Reading an antibody interface with an LprI family protein

The starting design is an antibody Fv modelled against a mostly helical patch of a lysozyme inhibitor LprI family protein from Aliarcobacter butzleri. All structures and outcomes here are computed, and none comes from an experiment.

Target: MATSVLEKIIVTKIKKLFLGLLLLSSLSFVYADHVHFYNPSFDCSKVKKDSVEHMICTDNILSKSDEILAENYWSMLYSDIGEGAKLALKISQKKWIIKRNLCSTKDCIYKEYKQRINEICDYPVISGVHPICTYLEDKK

Starting design: VH: EVQLQQSGTVLARPGASVKMSCEASGYIFSKRIIHWLKKRPGQGLEWIGTIFPSKGTTSYNQRFKGKAKLTAVTSTSTAYMELSSLTNEDSAVYYCTRQSNDYDEDGLFDYWGQGTTLTVSS VL: DIQMTQTTSSLSASLGDRVTISCRASQDIDGEVTWYQQKPDGTVKLLIYYASNLYSGVPSRFSGSGSGTDYSLTISNLEQEDVANYFCQQMLGHPLTFGGGTKLEIK

Numbering runs sequentially along each chain, without an antibody numbering scheme. VH I33, H35, T50, S59 and Q99 gather around target Y78. In CDR-H3, VH N101 hydrogen-bonds to target W74, while VH Y103 lies against target S41, A70, Y73, Q93 and I97. VH D106 and VL E32 both form salt bridges with target K90. Each variant is built on, and compared with, the baseline, meaning the best design so far.

Q: Would VH Y111F hurt how this binder sticks to the target?

A: No, it likely has no real effect. Neither ring at this CDR-H3 position touches the target steadily, so the missing hydroxyl has no interface bond to lose. The baseline stays.

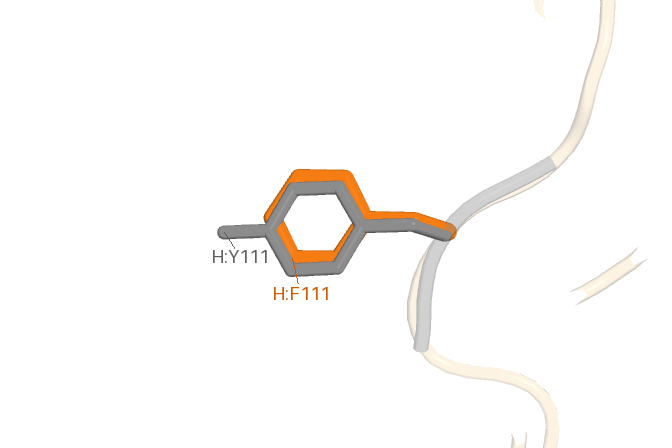
VH Y111F, with no target residue near enough to draw; close-ups show old side chains in gray, new ones in orange and target residues in blue. Dashes in these pictures mark polar contacts in a single prediction; the text follows the consensus of the predictions, so the two can differ.

Q: Is the VH Y103M variant predicted to bind more strongly?

A: Yes, far more strongly, and it becomes the baseline. Methionine gives up tyrosine's hydrogen bond to the target A70 backbone and its contact with I97. It keeps target S41, A70, Y73 and Q93 and adds L69, while neighbouring VH D104 picks up I97. A flexible, nonpolar chain probably fits this pocket better than a rigid ring.

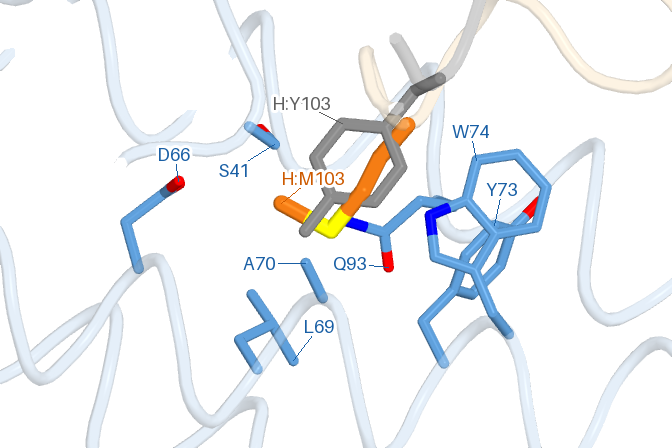
VH Y103M among target S41, L69, A70, Y73 and Q93.

Q: Is predicted binding preserved in the VH D106M variant?

A: Yes, essentially preserved, so the baseline stands. This CDR-H3 aspartate has a salt bridge to target K90 and a hydrogen bond to Y78. Methionine loses both but still rests against target W74, L77 and K90, suggesting the charge is dispensable.

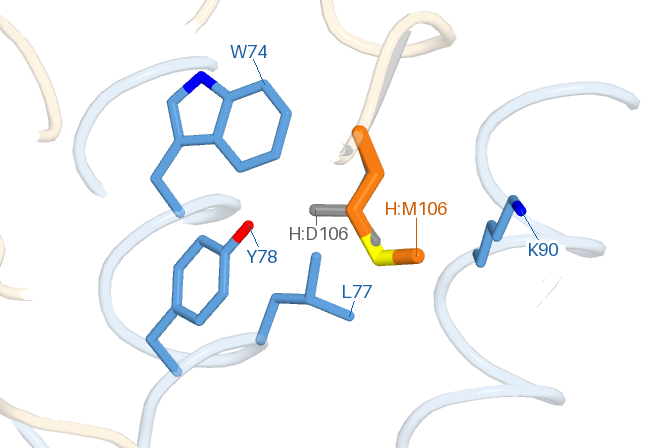
VH D106M beside target W74, L77, Y78 and K90.

Q: What is the expected binding consequence of VH F52Y?

A: About none, and the swap is dropped. In CDR-H2, phenylalanine touches target E71, W74 and S75, whereas tyrosine touches only E71. The lost contacts apparently count for little.

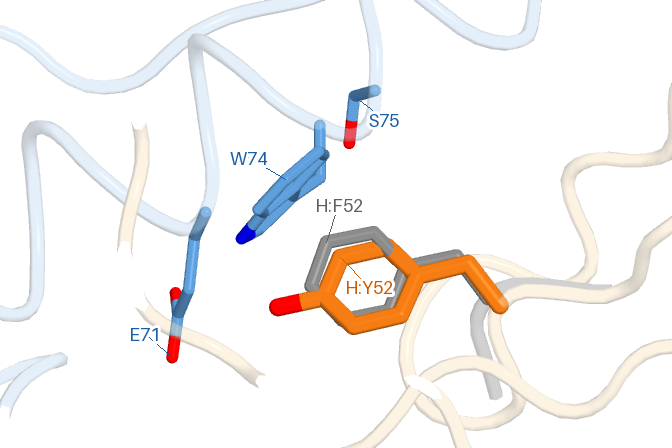
VH F52Y near target E71, W74 and S75.

Q: Is the variant with VH N101S and VL E32A predicted to be the better binder?

A: No, it is predicted worse. Serine bonds to the target S41 backbone but loses both of asparagine's hydrogen bonds to W74. In CDR-L1, alanine removes a salt bridge that, in this baseline, runs to target K94. Either loss could be responsible, and neither swap is kept.

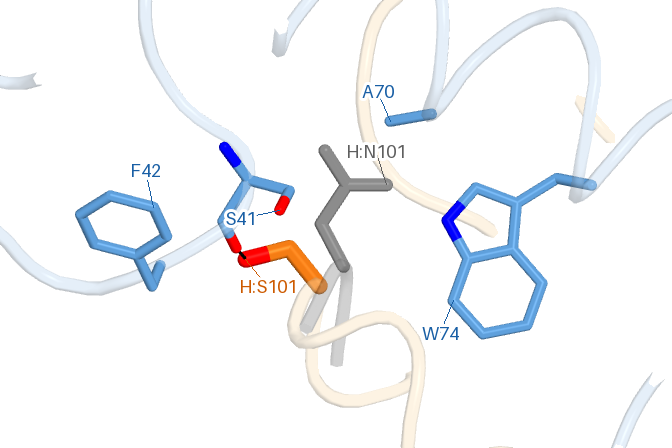
VH N101S with target S41, F42, A70 and W74.

Q: Would VL H94V hurt binding?

A: Yes, it is predicted to hurt. Valine in CDR-L3 still lies against target Y78 and K86, but cannot make histidine's hydrogen bond to K86. Two hydrogen bonds from CDR-H3 to the target also disappear. Histidine stays, probably valuable because it supplies both packing and a polar partner.

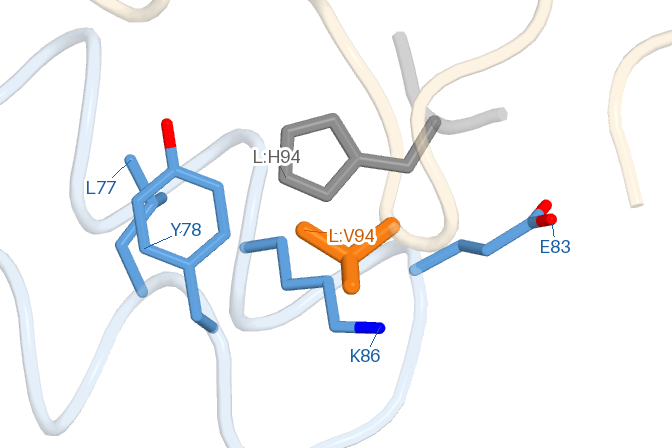
VL H94V beside target Y78, E83 and K86.

Q: Is the VH D102H variant predicted to bind more strongly?

A: No, it appears comparable, and aspartate remains. Both residues touch target F42 and make a backbone-to-backbone hydrogen bond with S41. Such a bond needs no particular side chain, which may explain the tolerance.

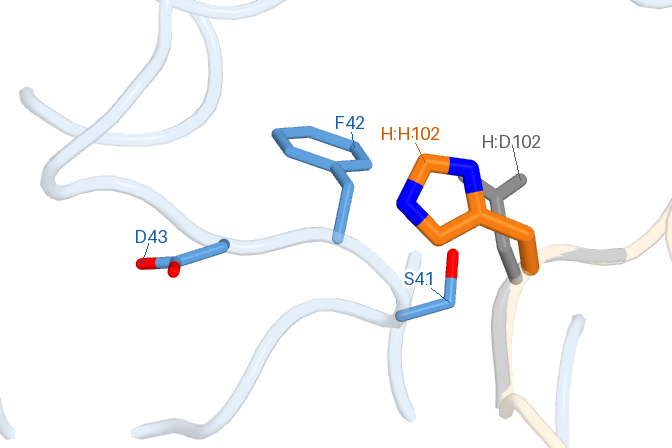
VH D102H next to target S41, F42 and D43.

Q: Is predicted binding preserved in the VH N101D variant?

A: No, it is reduced. Aspartate is nearly the same shape and still touches target S41, yet both hydrogen bonds to W74 vanish. Asparagine stays, its neutral amide seemingly better suited here than a negative charge.

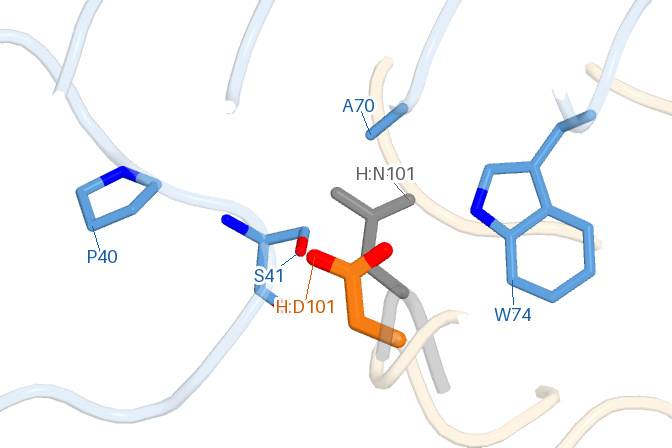
VH N101D near target S41, A70 and W74.

Q: What does VH N101F do to modelled binding?

A: It reduces it, leaving the baseline unchanged. The ring spreads over target S41, E67, A70, E71 and W74, and the backbone bond to W74 survives. The side-chain bond to W74 is lost, as with serine and aspartate, which suggests it matters more than extra packing.

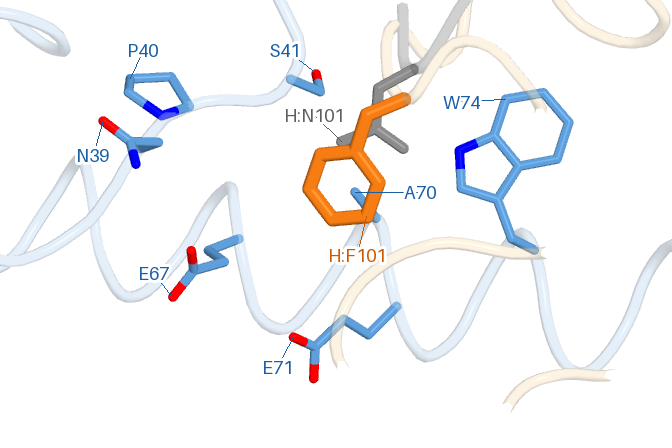
VH N101F among target S41, E67, A70, E71 and W74.

Q: Is the VH D106P variant predicted to be the better binder?

A: Yes, predicted better, and it becomes the baseline. Proline touches target W74 and K90 but gives up L77, Y78 and the K90 salt bridge. Meanwhile VH M103 reaches target W74, and VH D104 replaces VL E32 as the salt-bridge partner of target K94. Since methionine here brings no gain, proline may help by restricting the loop's shape.

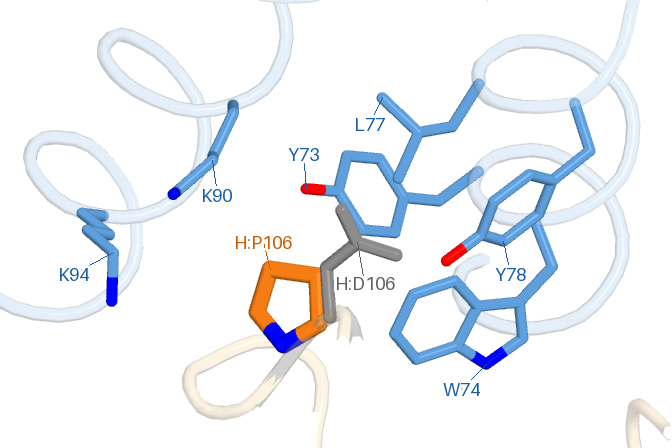
VH D106P with target W74, L77, Y78, K90 and K94.

Q: Would VH I33R together with VH K55R hurt binding?

A: No, the pair is actually predicted to help, and both swaps enter the baseline. In CDR-H1, arginine keeps isoleucine's contact with target Y78 but not with W74. In CDR-H2, lysine only grazes the target, while the longer, forked arginine forms a salt bridge with target E71 and hydrogen bonds to T134 and the I132 backbone. This variant alone cannot divide the credit.

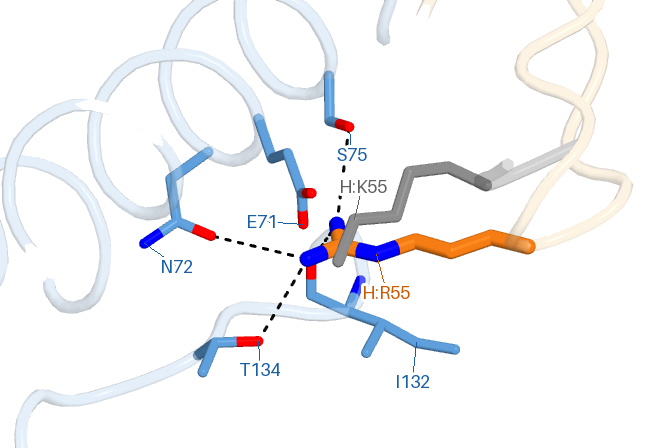
VH K55R near target E71, I132 and T134.

Q: Is the VH R33I variant predicted to bind more strongly?

A: No, it appears to bind more weakly, so arginine stays. Isoleucine touches target Y78 and regains W74, but framework residue VH W47 loses contact with target Y78. With VH R55 unchanged, this shows that R33 contributes to the prediction, though the contacts do not clearly say why.

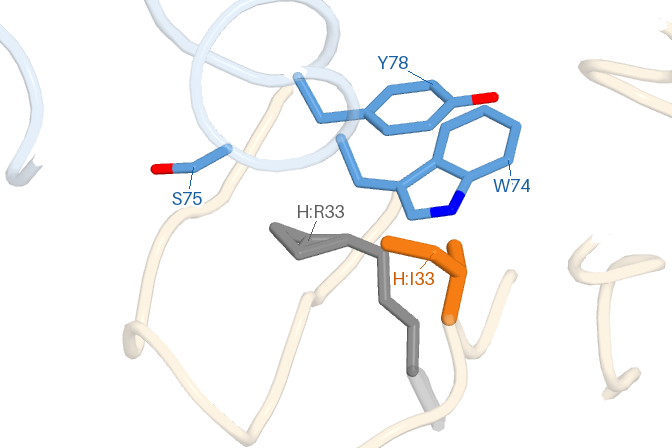
VH R33I beside target W74, S75 and Y78.

Q: Is predicted binding preserved in the VL P95S variant?

A: Yes, essentially preserved, and the baseline holds. Neither residue makes lasting contact with the target. Its CDR-L3 neighbours trade contacts, with VL L92 reaching target L87 and VL H94 leaving target Y78, to no apparent net effect.

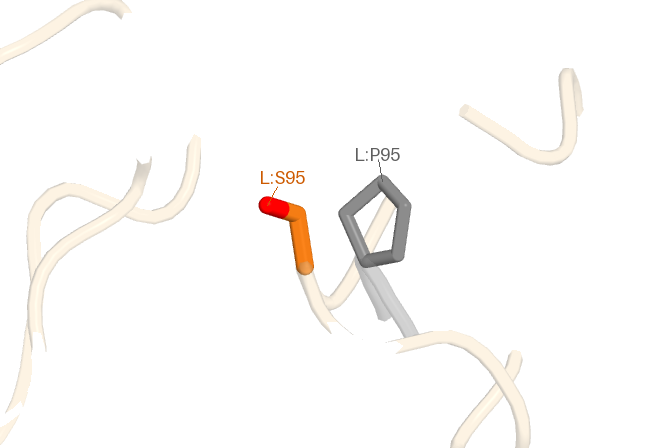
VL P95S, with no target residue near enough to draw.

Q: What is the expected binding consequence of VH D104A with VL G93L?

A: Binding is about unaltered, and neither swap is kept. Alanine only brushes target I97, where aspartate rests against it. In CDR-L3, leucine skims target E83 just as glycine does. Both positions seem peripheral, although opposing effects could cancel.

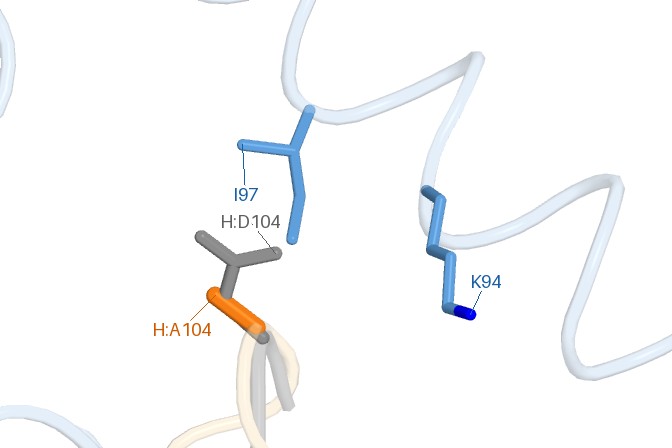
VH D104A near target K94 and I97.

Q: Is the variant with VH H35F and VH D102H predicted to be the better binder?

A: No, it is predicted far worse and is discarded. Phenylalanine in CDR-H1 still touches target Y78, and H102 retains target S41 and F42. Elsewhere, VH W47 leaves target Y78, and hydrogen bonds to target T134 and E83 are lost. Because D102H is tolerated on an earlier baseline, H35F is the likelier cause, perhaps through a larger, nonpolar ring disturbing the fit around target Y78.

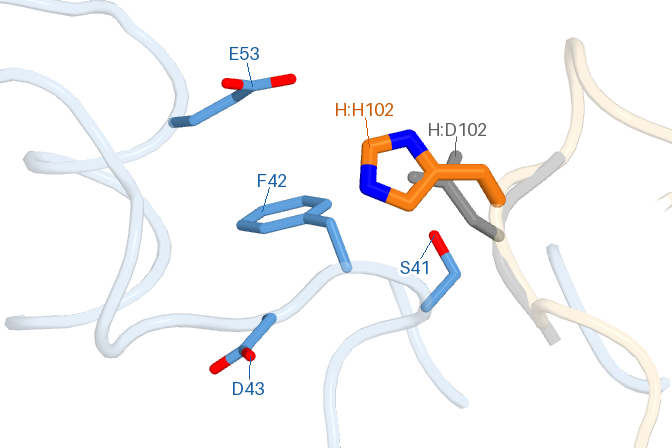
VH D102H beside target S41, F42, D43 and E53.

Q: Would VH D102S with VH E105L hurt binding?

A: Yes, it is predicted to hurt badly, and the baseline stays. Serine keeps the backbone bond to target S41 but loses F42, which both aspartate and histidine reach. Glutamate scarcely touches target W74, and leucine makes no steady contact. VL H94 also loses its backbone bond to target E83 and its packing against K86. Removing two CDR-H3 charges may reshape the loop, but neither swap can be singled out.

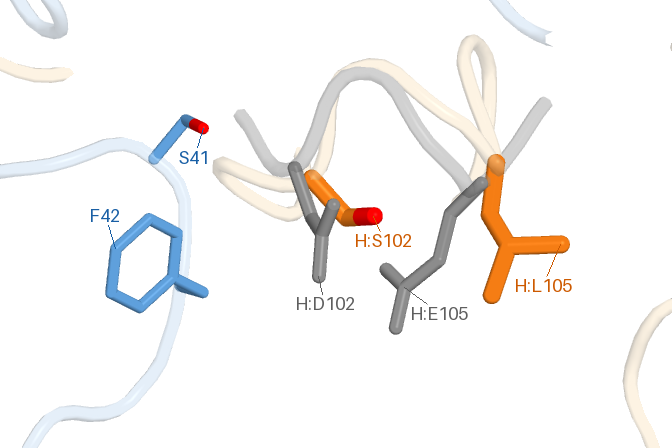
VH D102S and E105L with target S41 and F42.

The best design carries VH I33R, K55R, Y103M and D106P. It is predicted to bind far better than the start, with a confidently modelled interface.

Final design: VH: EVQLQQSGTVLARPGASVKMSCEASGYIFSKRRIHWLKKRPGQGLEWIGTIFPSRGTTSYNQRFKGKAKLTAVTSTSTAYMELSSLTNEDSAVYYCTRQSNDMDEPGLFDYWGQGTTLTVSS VL: DIQMTQTTSSLSASLGDRVTISCRASQDIDGEVTWYQQKPDGTVKLLIYYASNLYSGVPSRFSGSGSGTDYSLTISNLEQEDVANYFCQQMLGHPLTFGGGTKLEIK

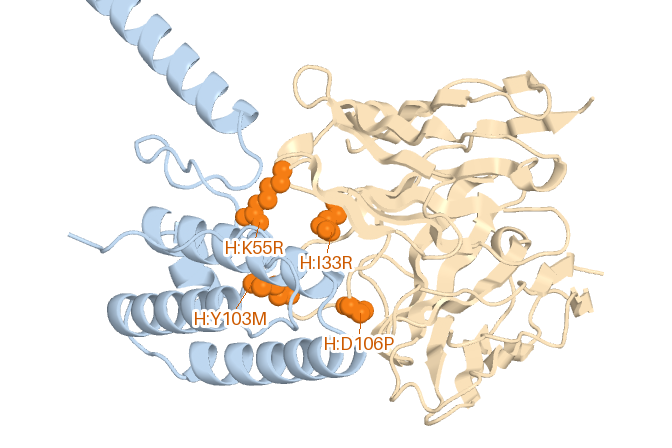
The final complex, with the target pale blue, the binder pale orange and side chains that differ from the start as orange spheres.

For this target, the predictions favor enclosing target Y78 with VH R33, H35, W47, T50, S59 and Q99 and VL H94. They favor flexible, nonpolar methionine at VH 103 against target L69, A70 and Y73, a neutral amide at VH 101 for target W74, and proline at VH 106. At the edges, VL H94 offers target K86 a polar partner, and VH R55 links target E71, I132 and T134, though its separate benefit is unproven.

The predictions argue against trading the hydrogen-bonding side chains at VH 101 or VL 94 for nonpolar ones, or placing aspartate at VH 101. Also avoid isoleucine at VH 33, the VH pair D102S and E105L, and probably phenylalanine at VH 35. More contact does not by itself improve predicted binding here, and the fit of each side chain appears to matter more.